Designing a minibinder against an anti-anti-sigma factor

The target is an anti-anti-sigma factor from a Gammaproteobacteria bacterium.

Target sequence: MKANSEERMQVSPSIDFRKDEQGMYIRIRGHFDFNLHSDFKELLKKAKDSSTAKCTIDLGTTEDLDSSALGMLLLLRDAVGGEKSNVAIINSKPEIKAILNMANFEKMFHIS

Starting binder sequence: SLKFNPGGPANPEYLLEFIKEIDRLVEEFKRKNPDDPPDESPEEFLREEKEAFKELIEFLKSQ

Modelled complex:
Amino acid sequence: MKANSEERMQVSPSIDFRKDEQGMYIRIRGHFDFNLHSDFKELLKKAKDSSTAKCTIDLGTTEDLDSSALGMLLLLRDAVGGEKSNVAIINSKPEIKAILNMANFEKMFHIS
Amino acid sequence: SLKFNPGGPANPEYLLEFIKEIDRLVEEFKRKNPDDPPDESPEEFLREEKEAFKELIEFLKSQ
């Protein structure tokens, strides 16, 4: 049994990907930072194979971001269609939403 | 820590701070992995992220 005090509210960082007739759904858990770059590269490959359908990024279980995470989100938008894409970022905690707004992401993503 | 000054949320020059952080991540990765061949080039991935920020800056300036 592992020491739970250090992992009490912490989720191991991970990316969930689901695609159906409505589009893509992506959930990013835990610390969304450069340590996820390998998993995010695989996500980009899957997203690029898709049509320009709706893409939803759920940050509800995301604890924090770094500058690389913001960069990775921009690369995802490019992969799913760029200017013509329909990418939403949902469930961001208030601190994360403030960072997204400071990065001008509301110009590039639908943020709710 | 990743802290953003409250100096103006729509200011494209503010994005230069994210680019500076990307440059620091590149140097940190190099220092931690001096002889380790990357599976894919993580440094090149960070440079792609930096280019995406530069494109956003140019888009915002054109508005």

All structures and binding effects here are computed predictions, and none has been tested by experiment.

Mutant 1. After P42→H, the binder is predicted to hold the target more loosely than the reference, for now the starting design. P42, in the binder's second helix, rests against target F34 and H37. Histidine keeps H37 and hydrogen-bonds to target S38 but leaves F34, while binder L25 settles against target D66. A compact nonpolar ring probably suits this aromatic patch better than a larger polar one.

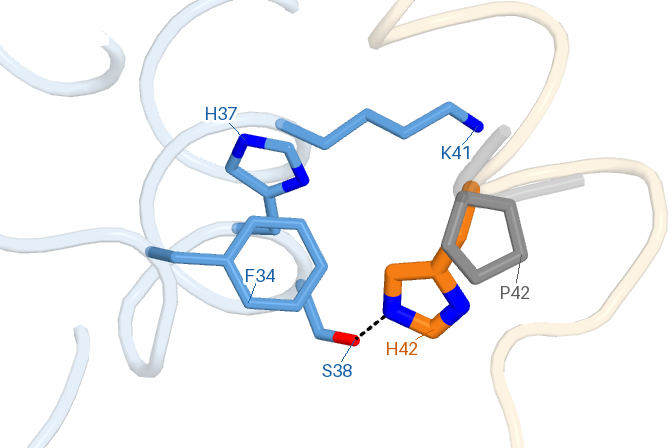
P42→H near target F34, H37, S38 and K41, with the old side chain gray, the new one orange and target residues blue. Here and below, any dashes link polar atoms that lie close in one sampled model; some don't hold up in repeat predictions, and the text doesn't count them.

Mutant 2. E49→V versus the reference: weaker predicted binding. From the second helix, E49 hydrogen-bonds to target S68 and lies along S68, G71, M72 and L75. Valine, short and unable to form that bond, reaches only G71. Binder F45, A52 and F53 pick up contacts with target F34, L75 and S67 respectively, which apparently fail to compensate.

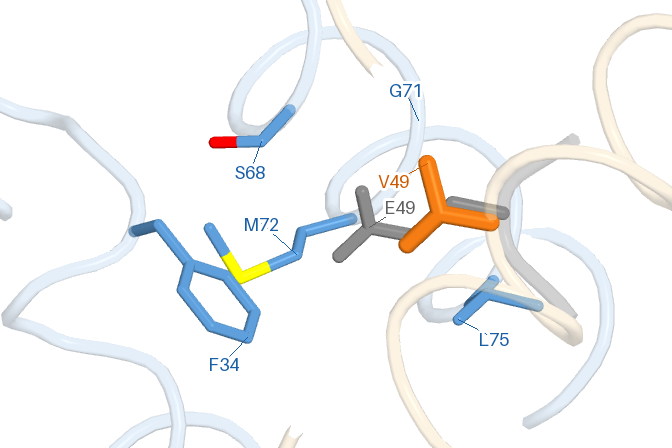
E49→V with target F34, S68, G71, M72 and L75.

Mutant 3. In the model, P6→V looks like neither a better nor a worse binder than the reference. P6 sits in the binder's N-terminal loop and only grazes target M102, whereas valine leans on target A98. This peripheral contact seems to count for little, and proline stays.

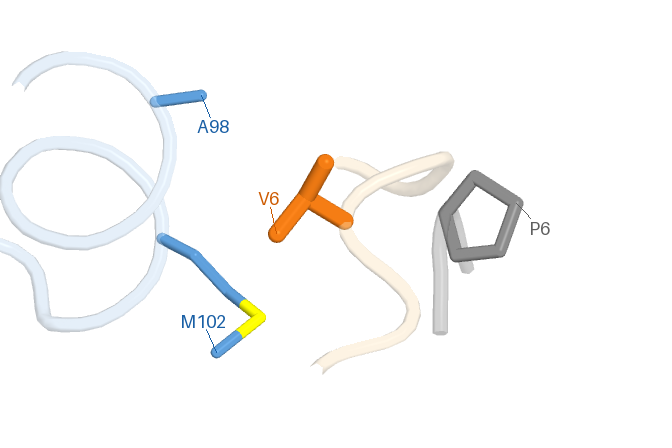
P6→V with target A98 and M102.

Mutant 4. If L25→M goes ahead, the reference is expected to be outperformed as a binder. L25, in the first helix, is only just within reach of target D66 and S68. Methionine packs against them properly, probably because its longer, unbranched chain can cross the gap. This mutant becomes the reference.

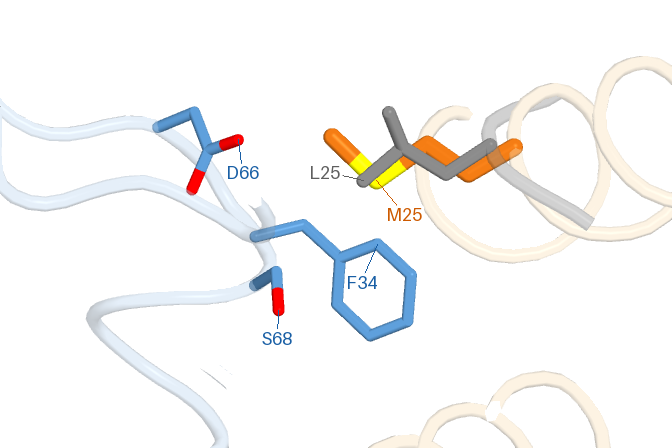
L25→M with target F34, D66 and S68.

Mutant 5. Per the model, binding after E55→D moves sharply downward from the reference. E55, in the second helix, lies near target D78, a like charge, so shortening it might seem helpful. Aspartate has no lasting target contact, but the binder shifts its pose and its L60 loses target K107. The local contacts do not explain so large a drop, though aspartate's poorer fit in helices may contribute.

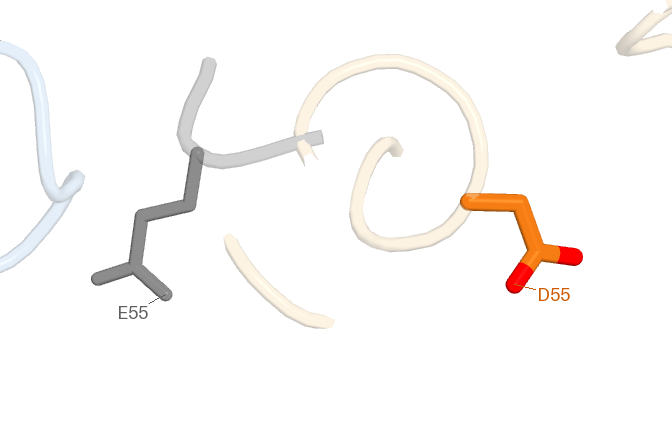
E55→D, with the old binder laid onto the new pose and no target residue close enough to draw.

Mutant 6. Should N11→A be made, predicted recognition of the target will continue essentially unaltered. The binder's loop residue N11 merely brushes target M102 and N104, and alanine makes no stable contact. There seems to be little to lose here, and the reference keeps N11.

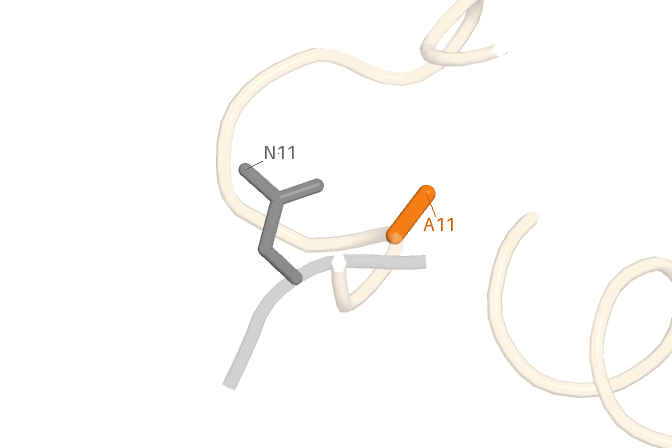
N11→A, with the old binder laid onto the new pose and no target residue near enough to show.

Mutant 7. After E21→K, the modelled binder holds the target far more loosely than the reference does. E21, in the first helix, lies against target S67 and hydrogen-bonds to it. With lysine, no reliable bound arrangement emerges, so there are no new contacts to inspect. One plausible reason is that the serine hydroxyl needs an acceptor, which a carboxylate supplies and a lysine amine cannot.

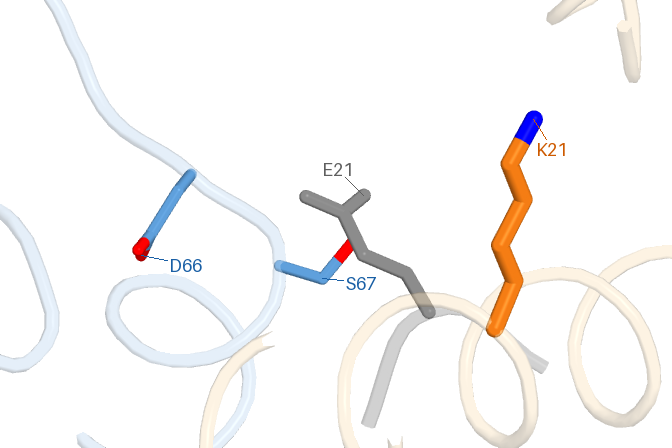
E21→K, laid onto the reference pose, with target D66 and S67.

Mutant 8. M25→N versus the reference: much weaker predicted binding. Asparagine trades methionine's packing on target D66 and S68 for a hydrogen bond to D66. Binder F29 gains target F34 and H37, and binder E40 packs against target K41, but binder P42, E49 and L56 lose target H37, M72 and F105 respectively. Together with leucine, this suggests that position 25 needs nonpolar reach more than a polar bond.

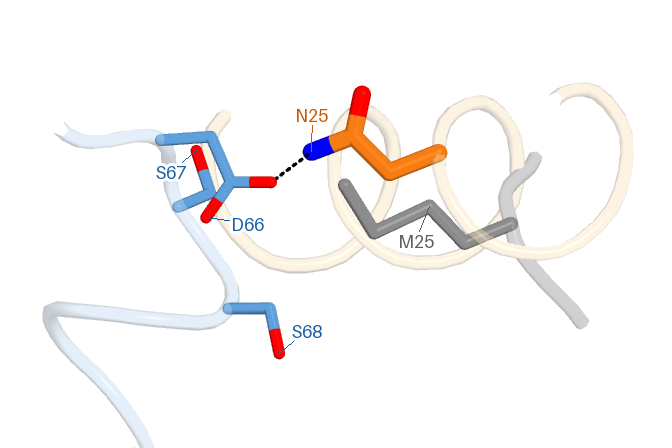
M25→N with target D66, S67 and S68.

Mutant 9. The L46→M mutant looks, by prediction, like a far worse binder than the reference. L46, in the second helix, sits against target F34. Methionine keeps that contact and adds target S68, and binder F29 also meets F34, yet binder L56 comes away from target F105. These changes hardly account for the size of the loss. Perhaps leucine's branched shape helps seat the helix.

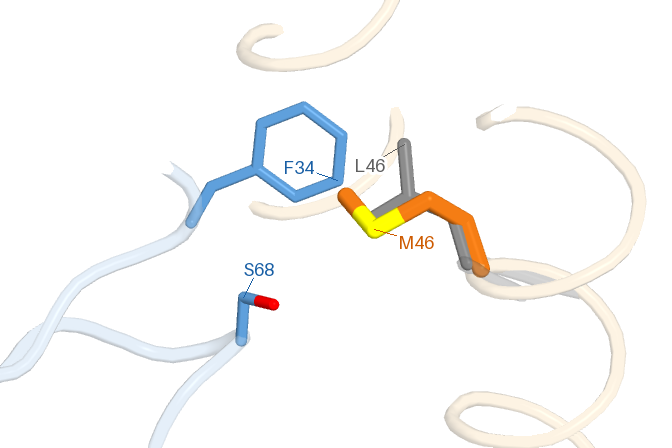
L46→M with target F34 and S68.

Mutant 10. If E49→R goes ahead, the reference is predicted to remain the better binder by a wide margin. In the reference, E49 hydrogen-bonds to target S68 and fits against S68, G71 and M72. The arginine mutant cannot be placed on the target with confidence. A bulky cation that cannot accept the hydrogen bond is probably a poor match for this close approach to the target helix.

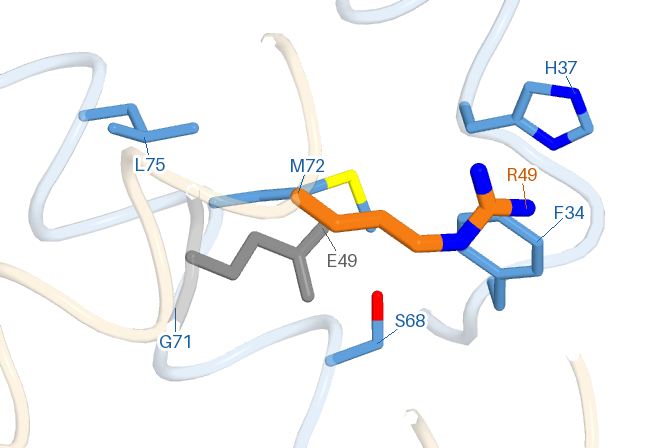
E49→R, laid onto the reference pose, with target F34, H37, S68, G71, M72 and L75.

Mutant 11. Per the model, L60→Y moves binding downward relative to the reference. L60, near the end of the second helix, lies against target N104 and K107. Tyrosine keeps these contacts and adds hydrogen bonding to the backbone of target A103 and N104, but binder L56 again loses target F105. The larger ring may prop the helix away from that hydrophobic partner.

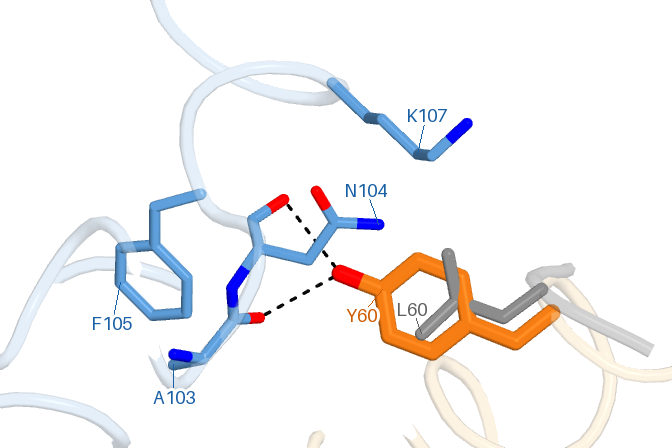
L60→Y with target A103, N104, F105 and K107.

Mutant 12. Should F59→R be made, recognition of the target is expected to deteriorate severely. F59, in the second helix, covers target M108, a favorable pairing of aromatic ring and methionine. Arginine leaves the complex without a dependable pose. Likely causes are the lost hydrophobic cover and a positive charge brought near target R77 and K107.

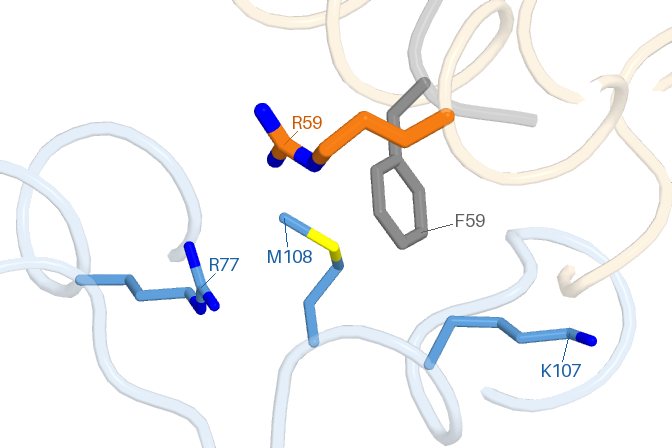
F59→R, laid onto the reference pose, with target R77, K107 and M108.

Mutant 13. After F18→K, the binder is predicted to grip the target more tightly than the reference does. F18, in the first helix, contacts target S67, L70 and A103. Lysine retains S67 and L70, presumably through its hydrocarbon stem, while binder Y14 takes over A103. Binder N11 now hydrogen-bonds to the backbone of target M102 and, through its own backbone, to target N104. Removing the ring may let this end of the binder settle closer. The swap joins M25 in the new reference.

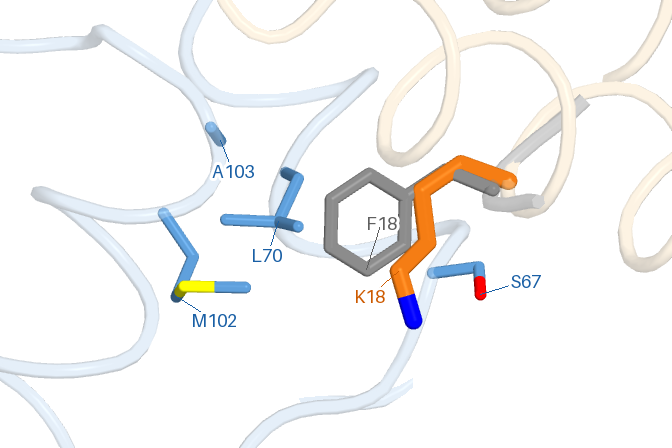
F18→K with target S67, L70, M102 and A103.

Mutant 14. N11→S versus the reference: equivalent predicted binding. Serine gives up the loop's newly formed hydrogen bonds to target M102 and N104 and makes no persistent contact of its own. Those bonds therefore seem dispensable and are unlikely to explain the previous gain. N11 is retained.

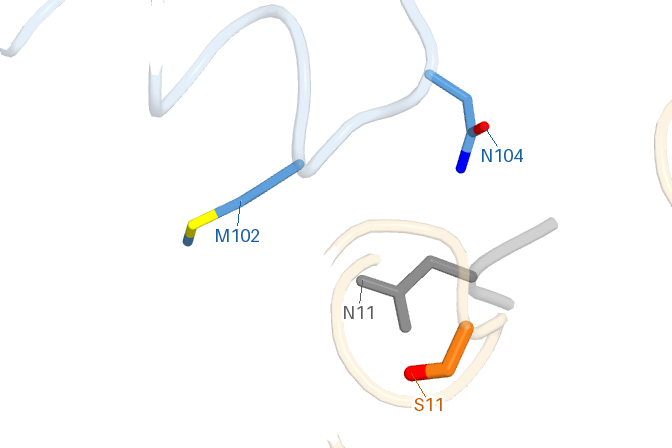
N11→S with target M102 and N104.

Mutant 15. Computationally, E49→D looks like a much worse binder than the reference. Glutamate hydrogen-bonds to target S68 while lying along G71, M72 and L75. Aspartate has the same charge on a shorter chain, and no convincing complex is found. Taken with valine and arginine, this suggests that position 49 needs an acceptor at just the right distance.

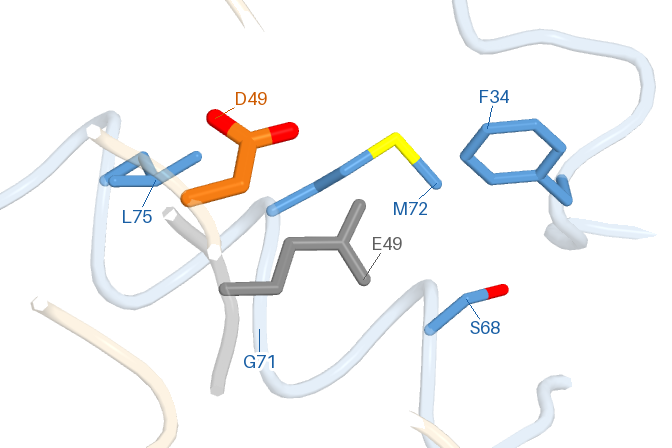
E49→D, laid onto the reference pose, with target F34, S68, G71, M72 and L75.

Mutant 16. If K18→L goes ahead, the reference is expected to be matched as a binder. Leucine contacts target S67 and L70 just as lysine does. Binder F4 gains target A98, while the hydrogen bonds from binder N11 to target M102 and N104, and from binder E21 to target S67, disappear. Position 18 thus seems to favor a slimmer, nonaromatic chain, with charge optional. The result also cautions against blaming the E21→K loss on a hydrogen bond alone. K18 stays.

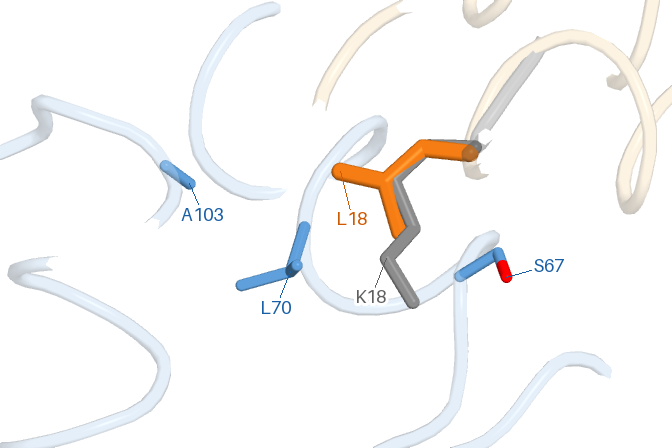
K18→L with target S67, L70 and A103.

Mutant 17. Per the model, F4→L moves binding neither up nor down from the reference. F4, in the N-terminal loop, touches target M102 in the starting design but has no consistent partner in the reference. Leucine finds none either, which probably explains the indifference. The swap is not kept.

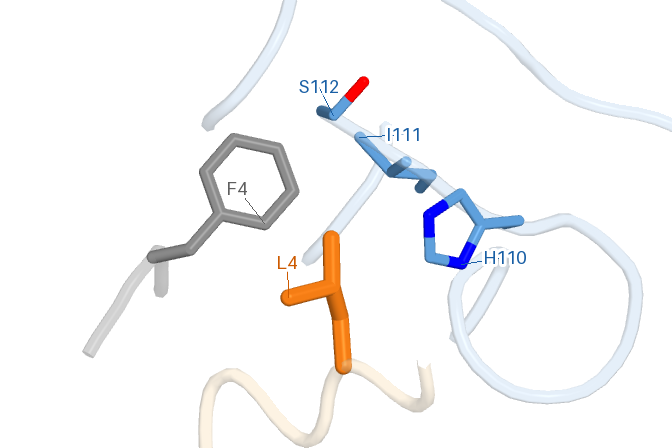
F4→L, with the old binder laid onto the new pose, near target H110, I111 and S112.

Mutant 18. Should L60→A be made, predicted recognition of the target will deteriorate greatly. Leucine lies against target N104 and K107, whereas alanine scarcely reaches N104. Binder N11 also loses its hydrogen bond to target M102. With alanine apparently too small and tyrosine too large, a medium nonpolar side chain seems to fit best.

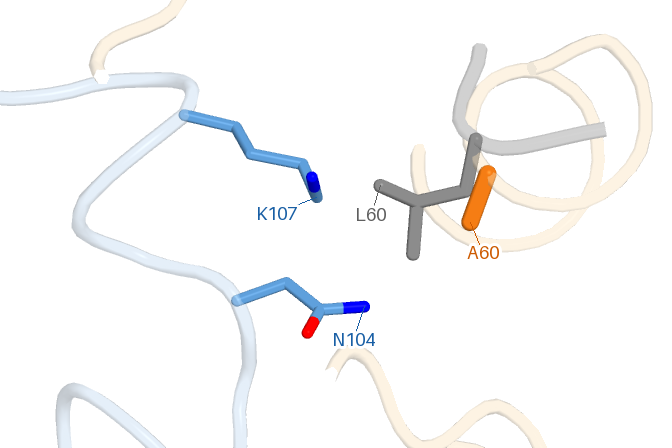
L60→A with target N104 and K107.

The best design overall is mutant 13, which carries L25→M and F18→K. It is predicted to bind better than the starting design, and its interface is modelled with confidence.

Final binder sequence: SLKFNPGGPANPEYLLEKIKEIDRMVEEFKRKNPDDPPDESPEEFLREEKEAFKELIEFLKSQ

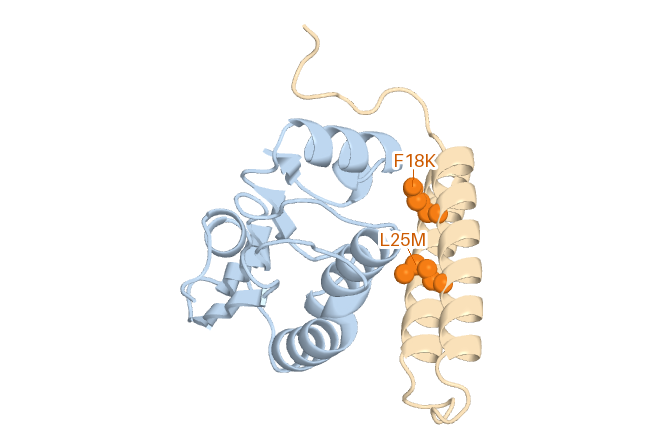
The final complex, with the target pale blue, the binder pale orange and the side chains that differ from the start shown as orange spheres.

The predictions favor a binder that lays two helices against a largely hydrophobic target surface. On the binder's first helix, position 18 does best with lysine or leucine against target S67 and L70, position 21 with glutamate beside target S67, and position 25 with methionine, which in the final design reaches target F34 and S68.

On the binder's second helix, the predictions favor compact P42 and branched L46 against target F34, full-length E49 at target S68, aromatic F59 over target M108, and medium-sized L60 against target N104 and K107. Binder F45, A52, F53 and L56 add nonpolar cover across target L70, M72, L74, L75 and F105, although these binder positions are not varied. Binder loop positions 4, 6 and 11 tolerate the swaps tried.

The changes to avoid, according to the models, are positive charges at binder positions 21, 49 and 59, shortening E49, E55 or L60, and methionine at 46. An added hydrogen bond is also a poor guide: H42, N25 and Y60 each bring new bonding while the binder loses packing, and each is predicted to bind less well.